The target is the E9imm peptide.

Target sequence: MVDAAGVGRSEAVVLVQRIMDADYAAGSEADGWLDTLEGTLGCPSGYLSDLIFWPADGELSADEVVEKALAYRPVAL

Starting binder, a nanobody, with residues numbered sequentially along the chain: QVQLVESGGGVVQTGDSLMLSCTVSGHISSDSNFGWFRQTPRKQREFVAAIRGSDGRTIYGNSVKGRFTVSRDNAKNMVYLRMNSLKPEDTAVYFCAVQEGGIPAPRREEFFDYWGQGTQVTVSS

Structure prediction before any mutation:
């Protein structure tokens, strides 16, 4: 298992950048990569897709997306 | 067949406002996303704005954020682009487009399925 220490984060940044660059043949391929990233980074389903494709405050870099995903905190009930 | 027709383009002065309309006809899925793109003769199409069909969330290109607003009127099957504080660099042909099925690249023109013919906006200095 690659943990979140530098190496794992670098790999996540590369994959996020590939998604941003549309370096996939179909949306289902991108969905698979997003599922993997969300599991690796510990954020809920749809979280990365919103940050990458529907950001509220403007387009983020791949580094910023991974940084925000790692900072994710569950909403208290 | 899905058809998109843009209207509302014209010649305006720097600092003016203008609203573009996109009439959508034909059958389209309820979760489709809509986008506005623009093009000058020397450049590829530039992303301007998009609205997500499922919840109405909006995104904007950096060059237009804070000045342009995209919106949708489902009852009239219309999509709008309100353009405020227009600048000469906003001069372009503006296209409305639809992305059926919620494909996850709303800023990329290659992921939009249907396109209008475009409407010219010219902003004089």
């Amino acid at each position: 298992m690659v943990d979140a220490a530098g190496v794992g984060r670098s790999e996540a940044v590369v994959l996020v950048q590939r998604i941003m660059d549309a370096d996939y043949a179909a949306g289902s391929e991108a969905d698979g990569w997003l599922d993997t990233l969300e599991g690796t980074l510990g954020c809920p389903s749809g979280y990365l897709s919103d940050l990458i494709f529907w950001p509220a405050d403007g387009e983020l870099s791949a580094d910023e997306v991974v940084e925000k995903a790692l900072a994710y905190r569950p909403v208290a009930l | 067949q899905v058809q998109l027709v843009e209207s509302g383009g014209g010649v305006v002065q720097t600092g003016d406002s203008l609203m573009l309309s996109c009439t959508v006809s034909g059958h389209i899925s309820s979760d489709s996303n809509f986008g506005w793109f623009r093009q000058t003769p020397r450049k590829q199409r530039e992303f301007v704005a998009a609205i997500r069909g499922s919840d109405g969330r909006t995104i904007y290109g950096n060059s237009v954020k804070g000045r342009f607003t995209v919106s949708r009127d489902n009852a009239k099957n219309m999509v709008y682009l309100r353009m405020n504080s227009l600048k000469p660099e906003d001069t372009a042909v503006y296209f409305c487009a639809v992305q059926e099925g919620g494909i996850p690249a709303p800023r990329r023109e290659e992921f939009f399925d249907y396109w209008g013919q475009g409407t010219q906006v010219t902003v004089s200095s």

Every structure and every effect on binding described here was computed, not measured, so even the most plausible remains a prediction.

## Candidate 1: Phe34Tyr/Arg57Lys/Pro104Ala/Phe112Tyr

The starting design was the first incumbent. These four mutations spanned its three binding loops: Phe34 in CDR1, Arg57 in CDR2, and Pro104 and Phe112 in CDR3. The incumbent had no dependable model on the target, so the contacts of the old residues could not be stated.

The candidate was computed to be neutral, level with the incumbent, which stayed in place. No reliable contacts appeared for the new residues either. A likely reason is that the changes were mild: two kept an aromatic ring, and Arg57Lys kept a positive charge.

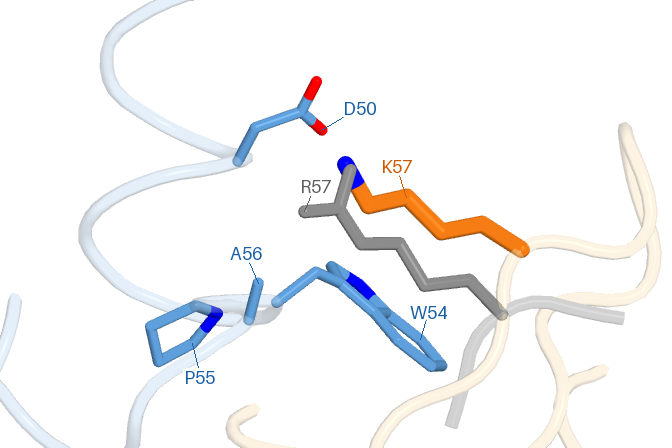
Close-up of the binder's Arg57Lys, with the old side chain in gray, the new one in orange, and target residues Asp50, Trp54, Pro55 and Ala56 in blue. Here and below, any dashes link polar atoms that lie close in one sampled model; the discussion ignores those that don't recur across predictions.

## Candidate 2: Arg52Leu/Ile59Asp/Pro106Arg/Phe111Ile

Two mutations fell in CDR2 (Arg52, Ile59) and two in CDR3 (Pro106, Phe111). What the old residues touched was again unknown, for want of a trustworthy model.

The modelled interface deteriorated, and the incumbent was kept. The new side chains had no dependable contacts to report. Charge offers one inference: the target is rich in Asp and Glu, and this candidate lost a positive charge at 52 while gaining a negative one at 59. The added Arg106 evidently did not make up for the rest, though no single mutation can be blamed.

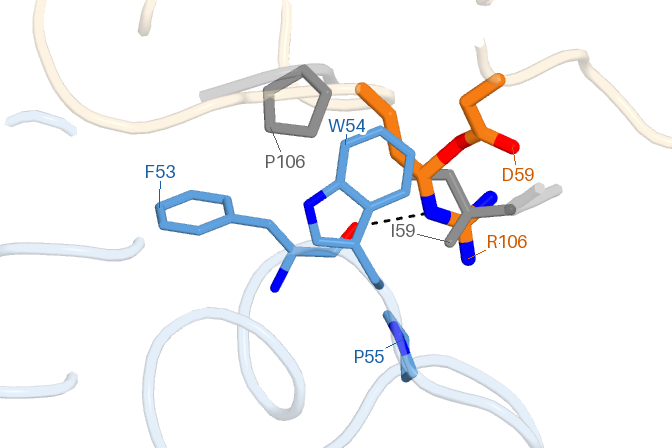
Close-up of the binder's Pro106Arg and Ile59Asp near target residues Phe53, Trp54 and Pro55.

## Candidate 3: Asp31Ile/Arg57Phe/Gly101Asn/Pro106Val

Asp31 sits in CDR1, Arg57 in CDR2, and Gly101 and Pro106 in CDR3. None of the four had a contact that could be assigned in the incumbent.

This one scored below the incumbent, which remained the starting point. The model of the new complex was no clearer than the old. One possible factor was the loss of positive charge at position 57, where lysine had been tolerated in Candidate 1. With four simultaneous changes, that is only a suggestion.

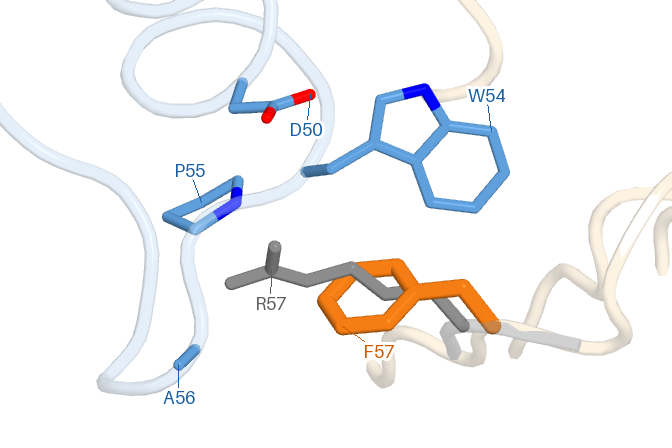
Close-up of the binder's Arg57Phe near target residues Asp50, Trp54, Pro55 and Ala56.

## Candidate 4: Ile59Tyr/Pro104Gly/Arg108Tyr/Phe111Ser

Here a CDR2 residue, Ile59, changed along with three in CDR3. The old contacts remained undefined.

The combination was computed to be unfavorable and was not carried forward. No new contacts could be read with confidence. The group removed a positive charge at 108 and an aromatic ring at 111, and either loss could have hurt; the candidate does not separate them.

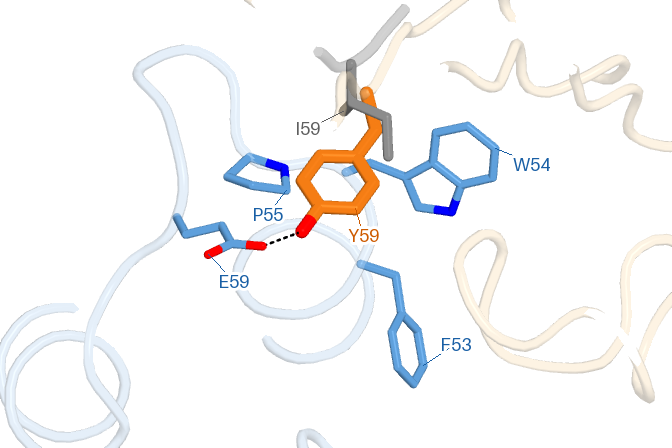
Close-up of the binder's Ile59Tyr near target residues Phe53, Trp54, Pro55 and Glu59.

## Candidate 5: Ser32Ala/Arg57Lys/Pro104Ala/Phe112Tyr

Three of these mutations repeated Candidate 1. The difference lay in CDR1, where Phe34 was left alone and Ser32 lost its hydroxyl. As before, the old residues had no assignable contacts.

The score was essentially unchanged, and the incumbent stood. Nothing firm was modelled for the new residues. The likeliest reading is that these small, conservative replacements disturbed little, including the removal of one hydroxyl at Ser32.

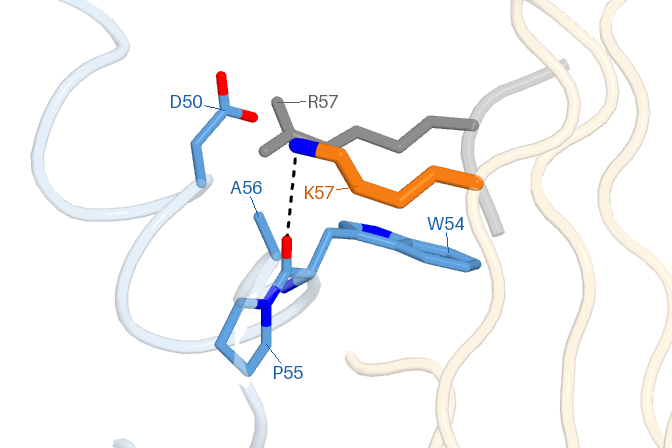
Close-up of the binder's Arg57Lys, made alongside Ser32Ala, near target residues Asp50, Trp54, Pro55 and Ala56.

## Candidate 6: Pro106Leu

This was a single mutation in CDR3, so its effect could be read directly. Pro106 had no dependable contact in the incumbent's model.

The candidate scored below the incumbent and was set aside. Leu106 gained no identifiable partner. Both residues are nonpolar, so lost greasiness is an unlikely cause; leucine's different size and shape may matter, but the contacts do not settle it.

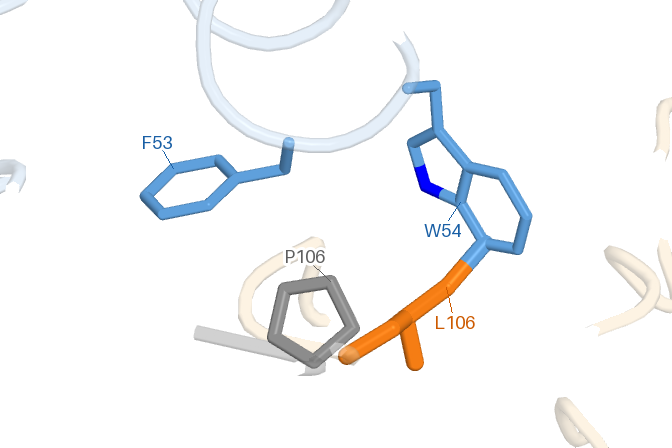
Close-up of the binder's Pro106Leu near target residues Phe53 and Trp54.

## Candidate 7: Pro104Ala

Pro104, also in CDR3, had already been changed to alanine within two larger groups. Here the mutation stood alone, again without known contacts for the old residue.

It was computed to be neutral, and the incumbent was retained. Ala104 had no reliable contacts. The proline ring therefore seemed dispensable here, at least in the starting design.

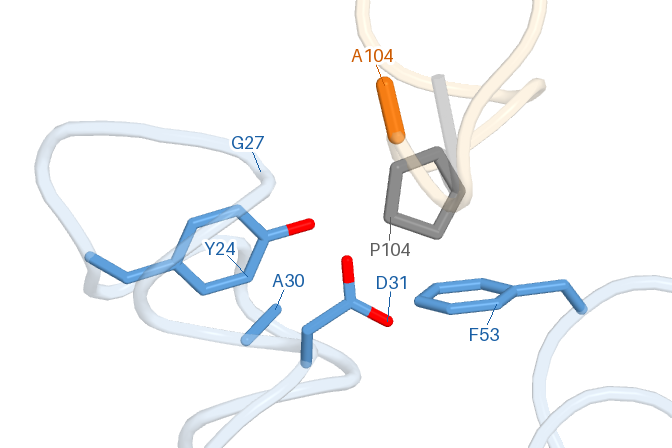
Close-up of the binder's Pro104Ala near target residues Tyr24, Gly27, Ala30, Asp31 and Phe53.

## Candidate 8: Asn33Leu/Ile59Val/Arg108Ile/Phe111Ile

Asn33 lies in CDR1, Ile59 in CDR2, and Arg108 and Phe111 in CDR3. No partner on the target could be named for any of them.

The modelled interface deteriorated, leaving the incumbent in place. The new residues had no trustworthy contacts. Position 108 again lost its positive charge and position 111 its aromatic ring, as in Candidate 4, which makes both losses suspects without proving either.

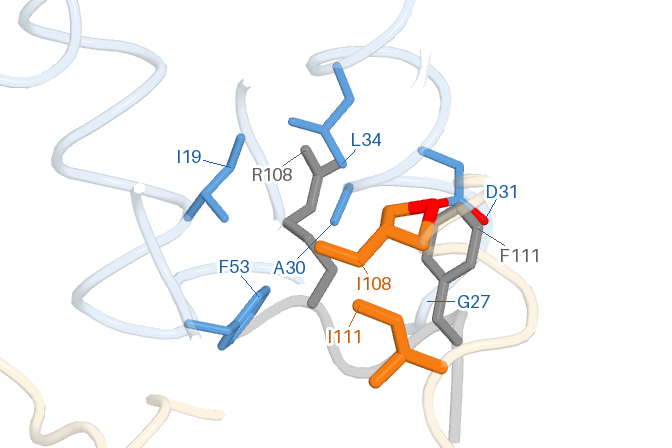
Close-up of the binder's Arg108Ile and Phe111Ile, the old binder laid onto the new pose, with target residues Ile19, Gly27, Ala30, Asp31, Leu34 and Phe53.

## Candidate 9: Ile51Met

This single CDR2 mutation exchanged one nonpolar side chain for another. Ile51 had no defined contact with the target.

The result was level with the incumbent, which was kept. Met51 showed no dependable contact either. Since both side chains are hydrophobic and similar in bulk, a flat outcome is unsurprising.

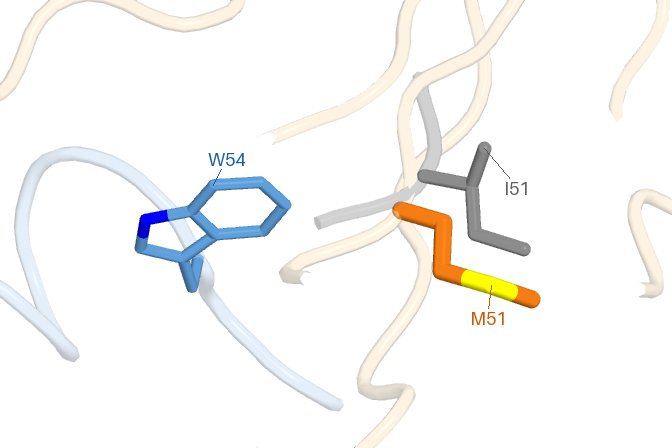
Close-up of the binder's Ile51Met near target residue Trp54.

## Candidate 10: Pro104Tyr/Pro106Ser/Arg107Ile/Phe111Leu

All four mutations fell in CDR3. The incumbent's model was still too uncertain to say what the old residues met.

The group was computed to be unfavorable and was dropped. No new contact could be trusted. Losing Arg107's positive charge against an acidic target is one plausible cost, but the other three changes cannot be excluded.

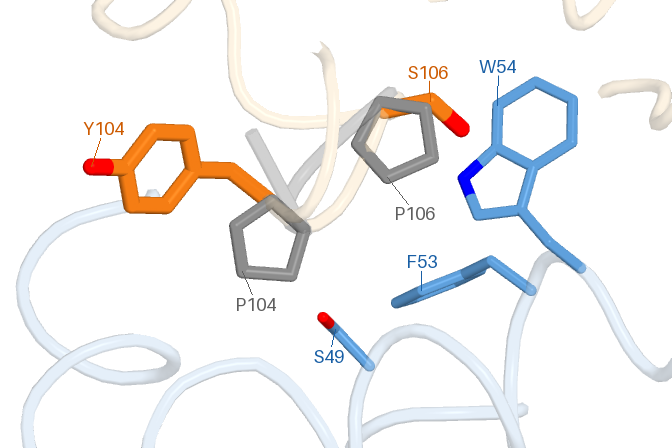
Close-up of the binder's Pro104Tyr and Pro106Ser, the old binder laid onto the new pose, with target residues Ser49, Phe53 and Trp54.

## Candidate 11: Gly101Asn/Ile103Phe/Pro104Ala/Ala105Ser

These mutations rewrote most of a short CDR3 stretch. None of the old residues had an assignable contact.

The modelled interface improved, so all four mutations were carried into a new incumbent. It also came with a clearer model. Asn101 hydrogen-bonded to the target's Tyr24. Phe103 packed against Gly27, Ala30, Asp31 and Leu34, while its backbone hydrogen-bonded to Tyr24. Ala104 made only slight contact with Tyr24 and Phe53, and Ser105 a similarly light one with Phe53. The larger aromatic surface at 103 probably helped, though the four were not tested apart here.

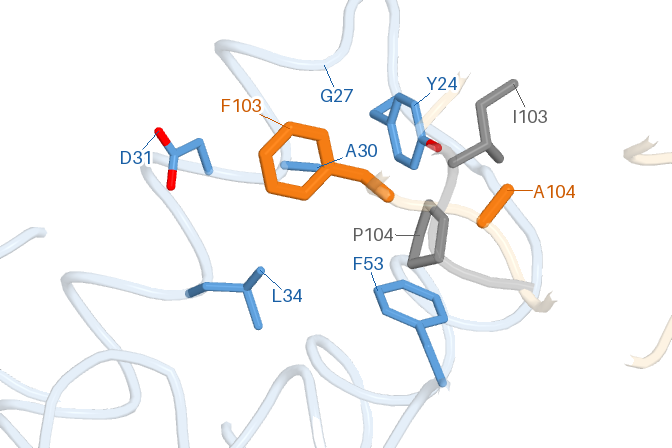
Close-up of the binder's Ile103Phe and Pro104Ala, the old binder laid onto the new pose, with target residues Tyr24, Gly27, Ala30, Asp31, Leu34 and Phe53.

## Candidate 12: Ile59Val/Asn101Ser/Phe103Leu/Ser105Asp

The old residues now had known roles. In CDR2, Ile59 packed against Trp54. In CDR3, Asn101 hydrogen-bonded to Tyr24, Phe103 covered the helical patch from Gly27 to Leu34, and Ser105 lightly met Phe53.

The candidate scored below the incumbent, which was kept. Its own contacts could not be modelled reliably. Leucine offers less surface than phenylalanine and no ring, which may have weakened the fit at 103, but the other three mutations share the suspicion.

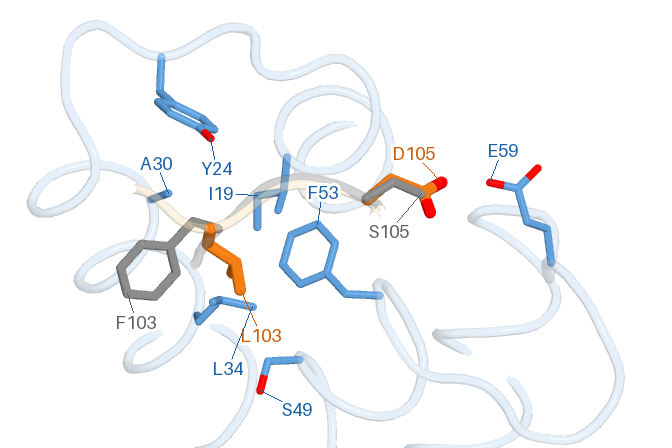
Close-up of the binder's Phe103Leu and Ser105Asp, the variant laid onto the earlier design's pose, with target residues Ile19, Tyr24, Ala30, Leu34, Ser49, Phe53 and Glu59.

## Candidate 13: Ser105Gly

This mutation isolated CDR3 position 105, where Ser105 had only a light contact with Phe53.

It was computed to be unfavorable, and serine stayed. The model no longer gave Gly105 a dependable contact. Glycine has no side chain and makes a loop more flexible, either of which could explain the loss; so modest a contact does not by itself account for it.

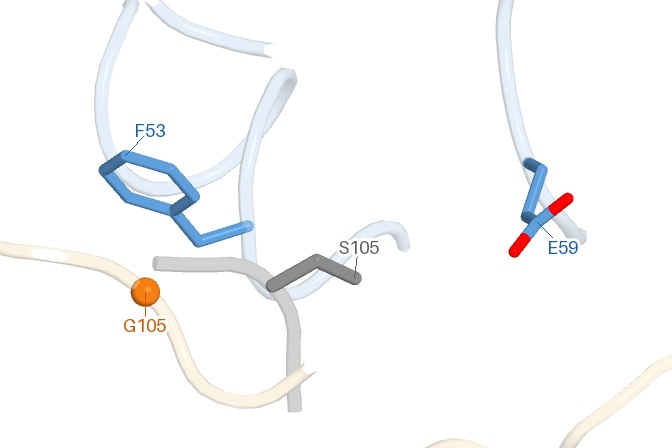
Close-up of the binder's Ser105Gly near target residues Phe53 and Glu59.

## Candidate 14: Pro106Val

Position 106 was revisited, now in the incumbent with the remodelled CDR3. Pro106 packed against the target's Phe53 and Trp54.

The candidate scored far above the incumbent, and Val106 was carried forward. The binder's backbone at 106 now hydrogen-bonded to the backbone of Phe53, and the side chain still packed against Trp54. Nearby, Ser105 gained a hydrogen bond to Glu59, Ile59 reached Ala56 and Arg107 packed against Pro55, while Arg57 lost its packing on Trp54. A probable reason is that valine stays nonpolar while lacking proline's ring, which restricts backbone hydrogen bonding.

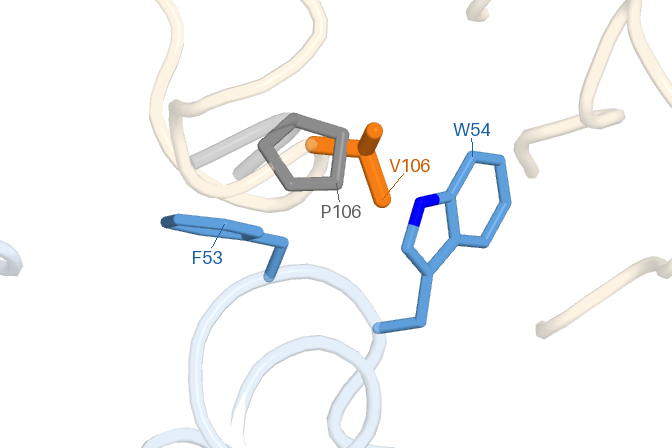
Close-up of the binder's Pro106Val near target residues Phe53 and Trp54.

## Candidate 15: Asp31Thr/Arg57Lys/Gln99Leu/Gly102Ile

Of these four, Arg57 in CDR2 had the most to lose: a salt bridge with Asp50 and a hydrogen bond to the backbone of Trp54. Gly102 in CDR3 lightly met Phe53. Asp31 in CDR1 and Gln99 in CDR3 had no lasting contact with the target.

The modelled interface improved, and all four mutations joined the incumbent. Lys57 packed against Trp54 but no longer showed Arg57's polar contacts. Ile102 met Phe53 as lightly as glycine had, and Thr31 and Leu99 stayed clear of the target. The contacts do not explain the gain. Removing Asp31's negative charge may have eased repulsion from an acidic target, but no variant isolated it.

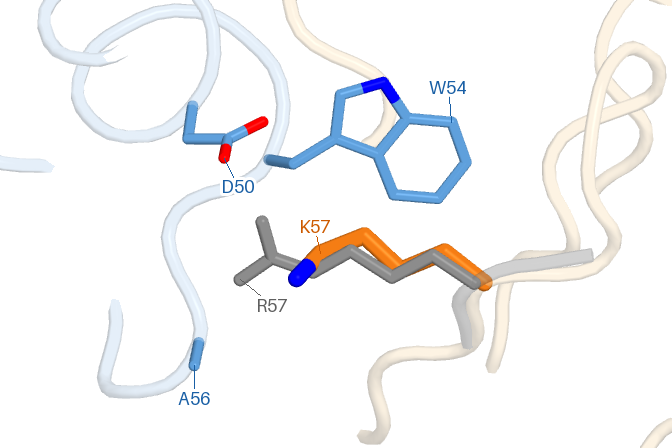
Close-up of the binder's Arg57Lys near target residues Asp50, Trp54 and Ala56.

## Candidate 16: Val106Thr

This mutation replaced Val106, which packed against Trp54 and shared a backbone-to-backbone hydrogen bond with Phe53.

The candidate scored far below the incumbent, and valine was retained. Thr106 still packed against Trp54, but the backbone hydrogen bond with Phe53 was gone from the model. Threonine is close to valine in size but carries a polar hydroxyl, which probably suits this hydrophobic spot less well.

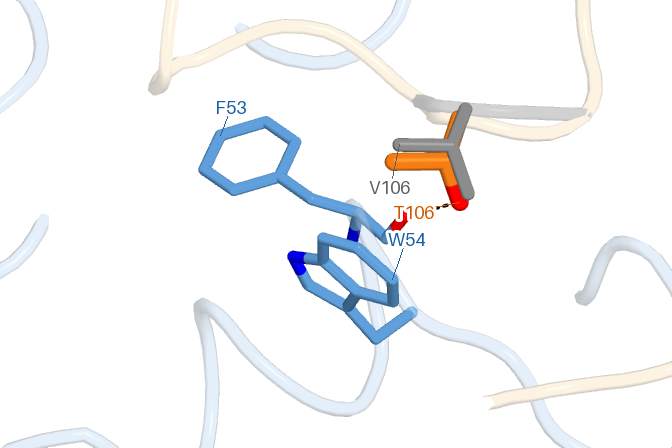
Close-up of the binder's Val106Thr near target residues Phe53 and Trp54.

## The overall best

The best design was Candidate 15, which carried Asp31Thr, Arg57Lys, Gln99Leu, Gly101Asn, Gly102Ile, Ile103Phe, Pro104Ala, Ala105Ser and Pro106Val. It was predicted to be far better than the starting design, with a confidently modelled interface.

Final binder sequence: QVQLVESGGGVVQTGDSLMLSCTVSGHISSTSNFGWFRQTPRKQREFVAAIRGSDGKTIYGNSVKGRFTVSRDNAKNMVYLRMNSLKPEDTAVYFCAVLENIFASVRREEFFDYWGQGTQVTVSS

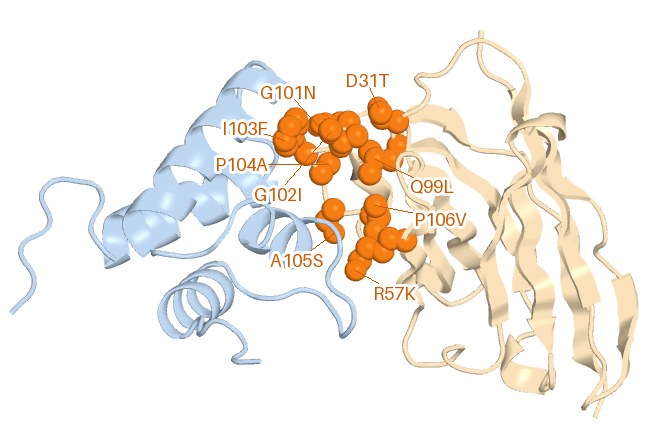
The whole final complex, with the target in pale blue, the binder in pale orange, and the side chains that differ from the start as orange spheres.

## What this target wants from a binder

The predictions favored a nonpolar CDR3 center set against Phe53 and Trp54. Position 106 gave the clearest lesson: valine far outscored both proline and threonine in the remodelled loop. Leucine also lost to proline there, though only in the starting design.

At 103, a large aromatic side chain suited the patch formed by Gly27, Ala30, Asp31, Leu34 and Phe53. Asn101 suited Tyr24. Both arrived in a group, so their separate shares are unknown. Ser105 was worth keeping: glycine alone scored lower, and in the final model serine hydrogen-bonded to Glu59, a poor neighbor for an added negative charge.

Around this center, the target's acidic residues favored positive charge. In the final model Arg52 paired with Asp50, Lys65 paired with Asp57, and Arg107 and Arg108 lay against Glu59. Replacing Arg52, Arg107 or Arg108 with an uncharged residue always coincided with a lower score, though never in isolation. Position 57 accepted arginine or lysine, while phenylalanine appeared only in a losing group.

Ile59 packed against Trp54, Pro55 and Ala56, and Phe111 against Ala22. Every group that altered either one scored lower, so keeping both is the cautious choice. Positions 51 and 104 were more forgiving, at least in the starting design. The changes to avoid are polar replacements at 106, a bare glycine at 105 and, more tentatively, new negative charge facing the acidic rim.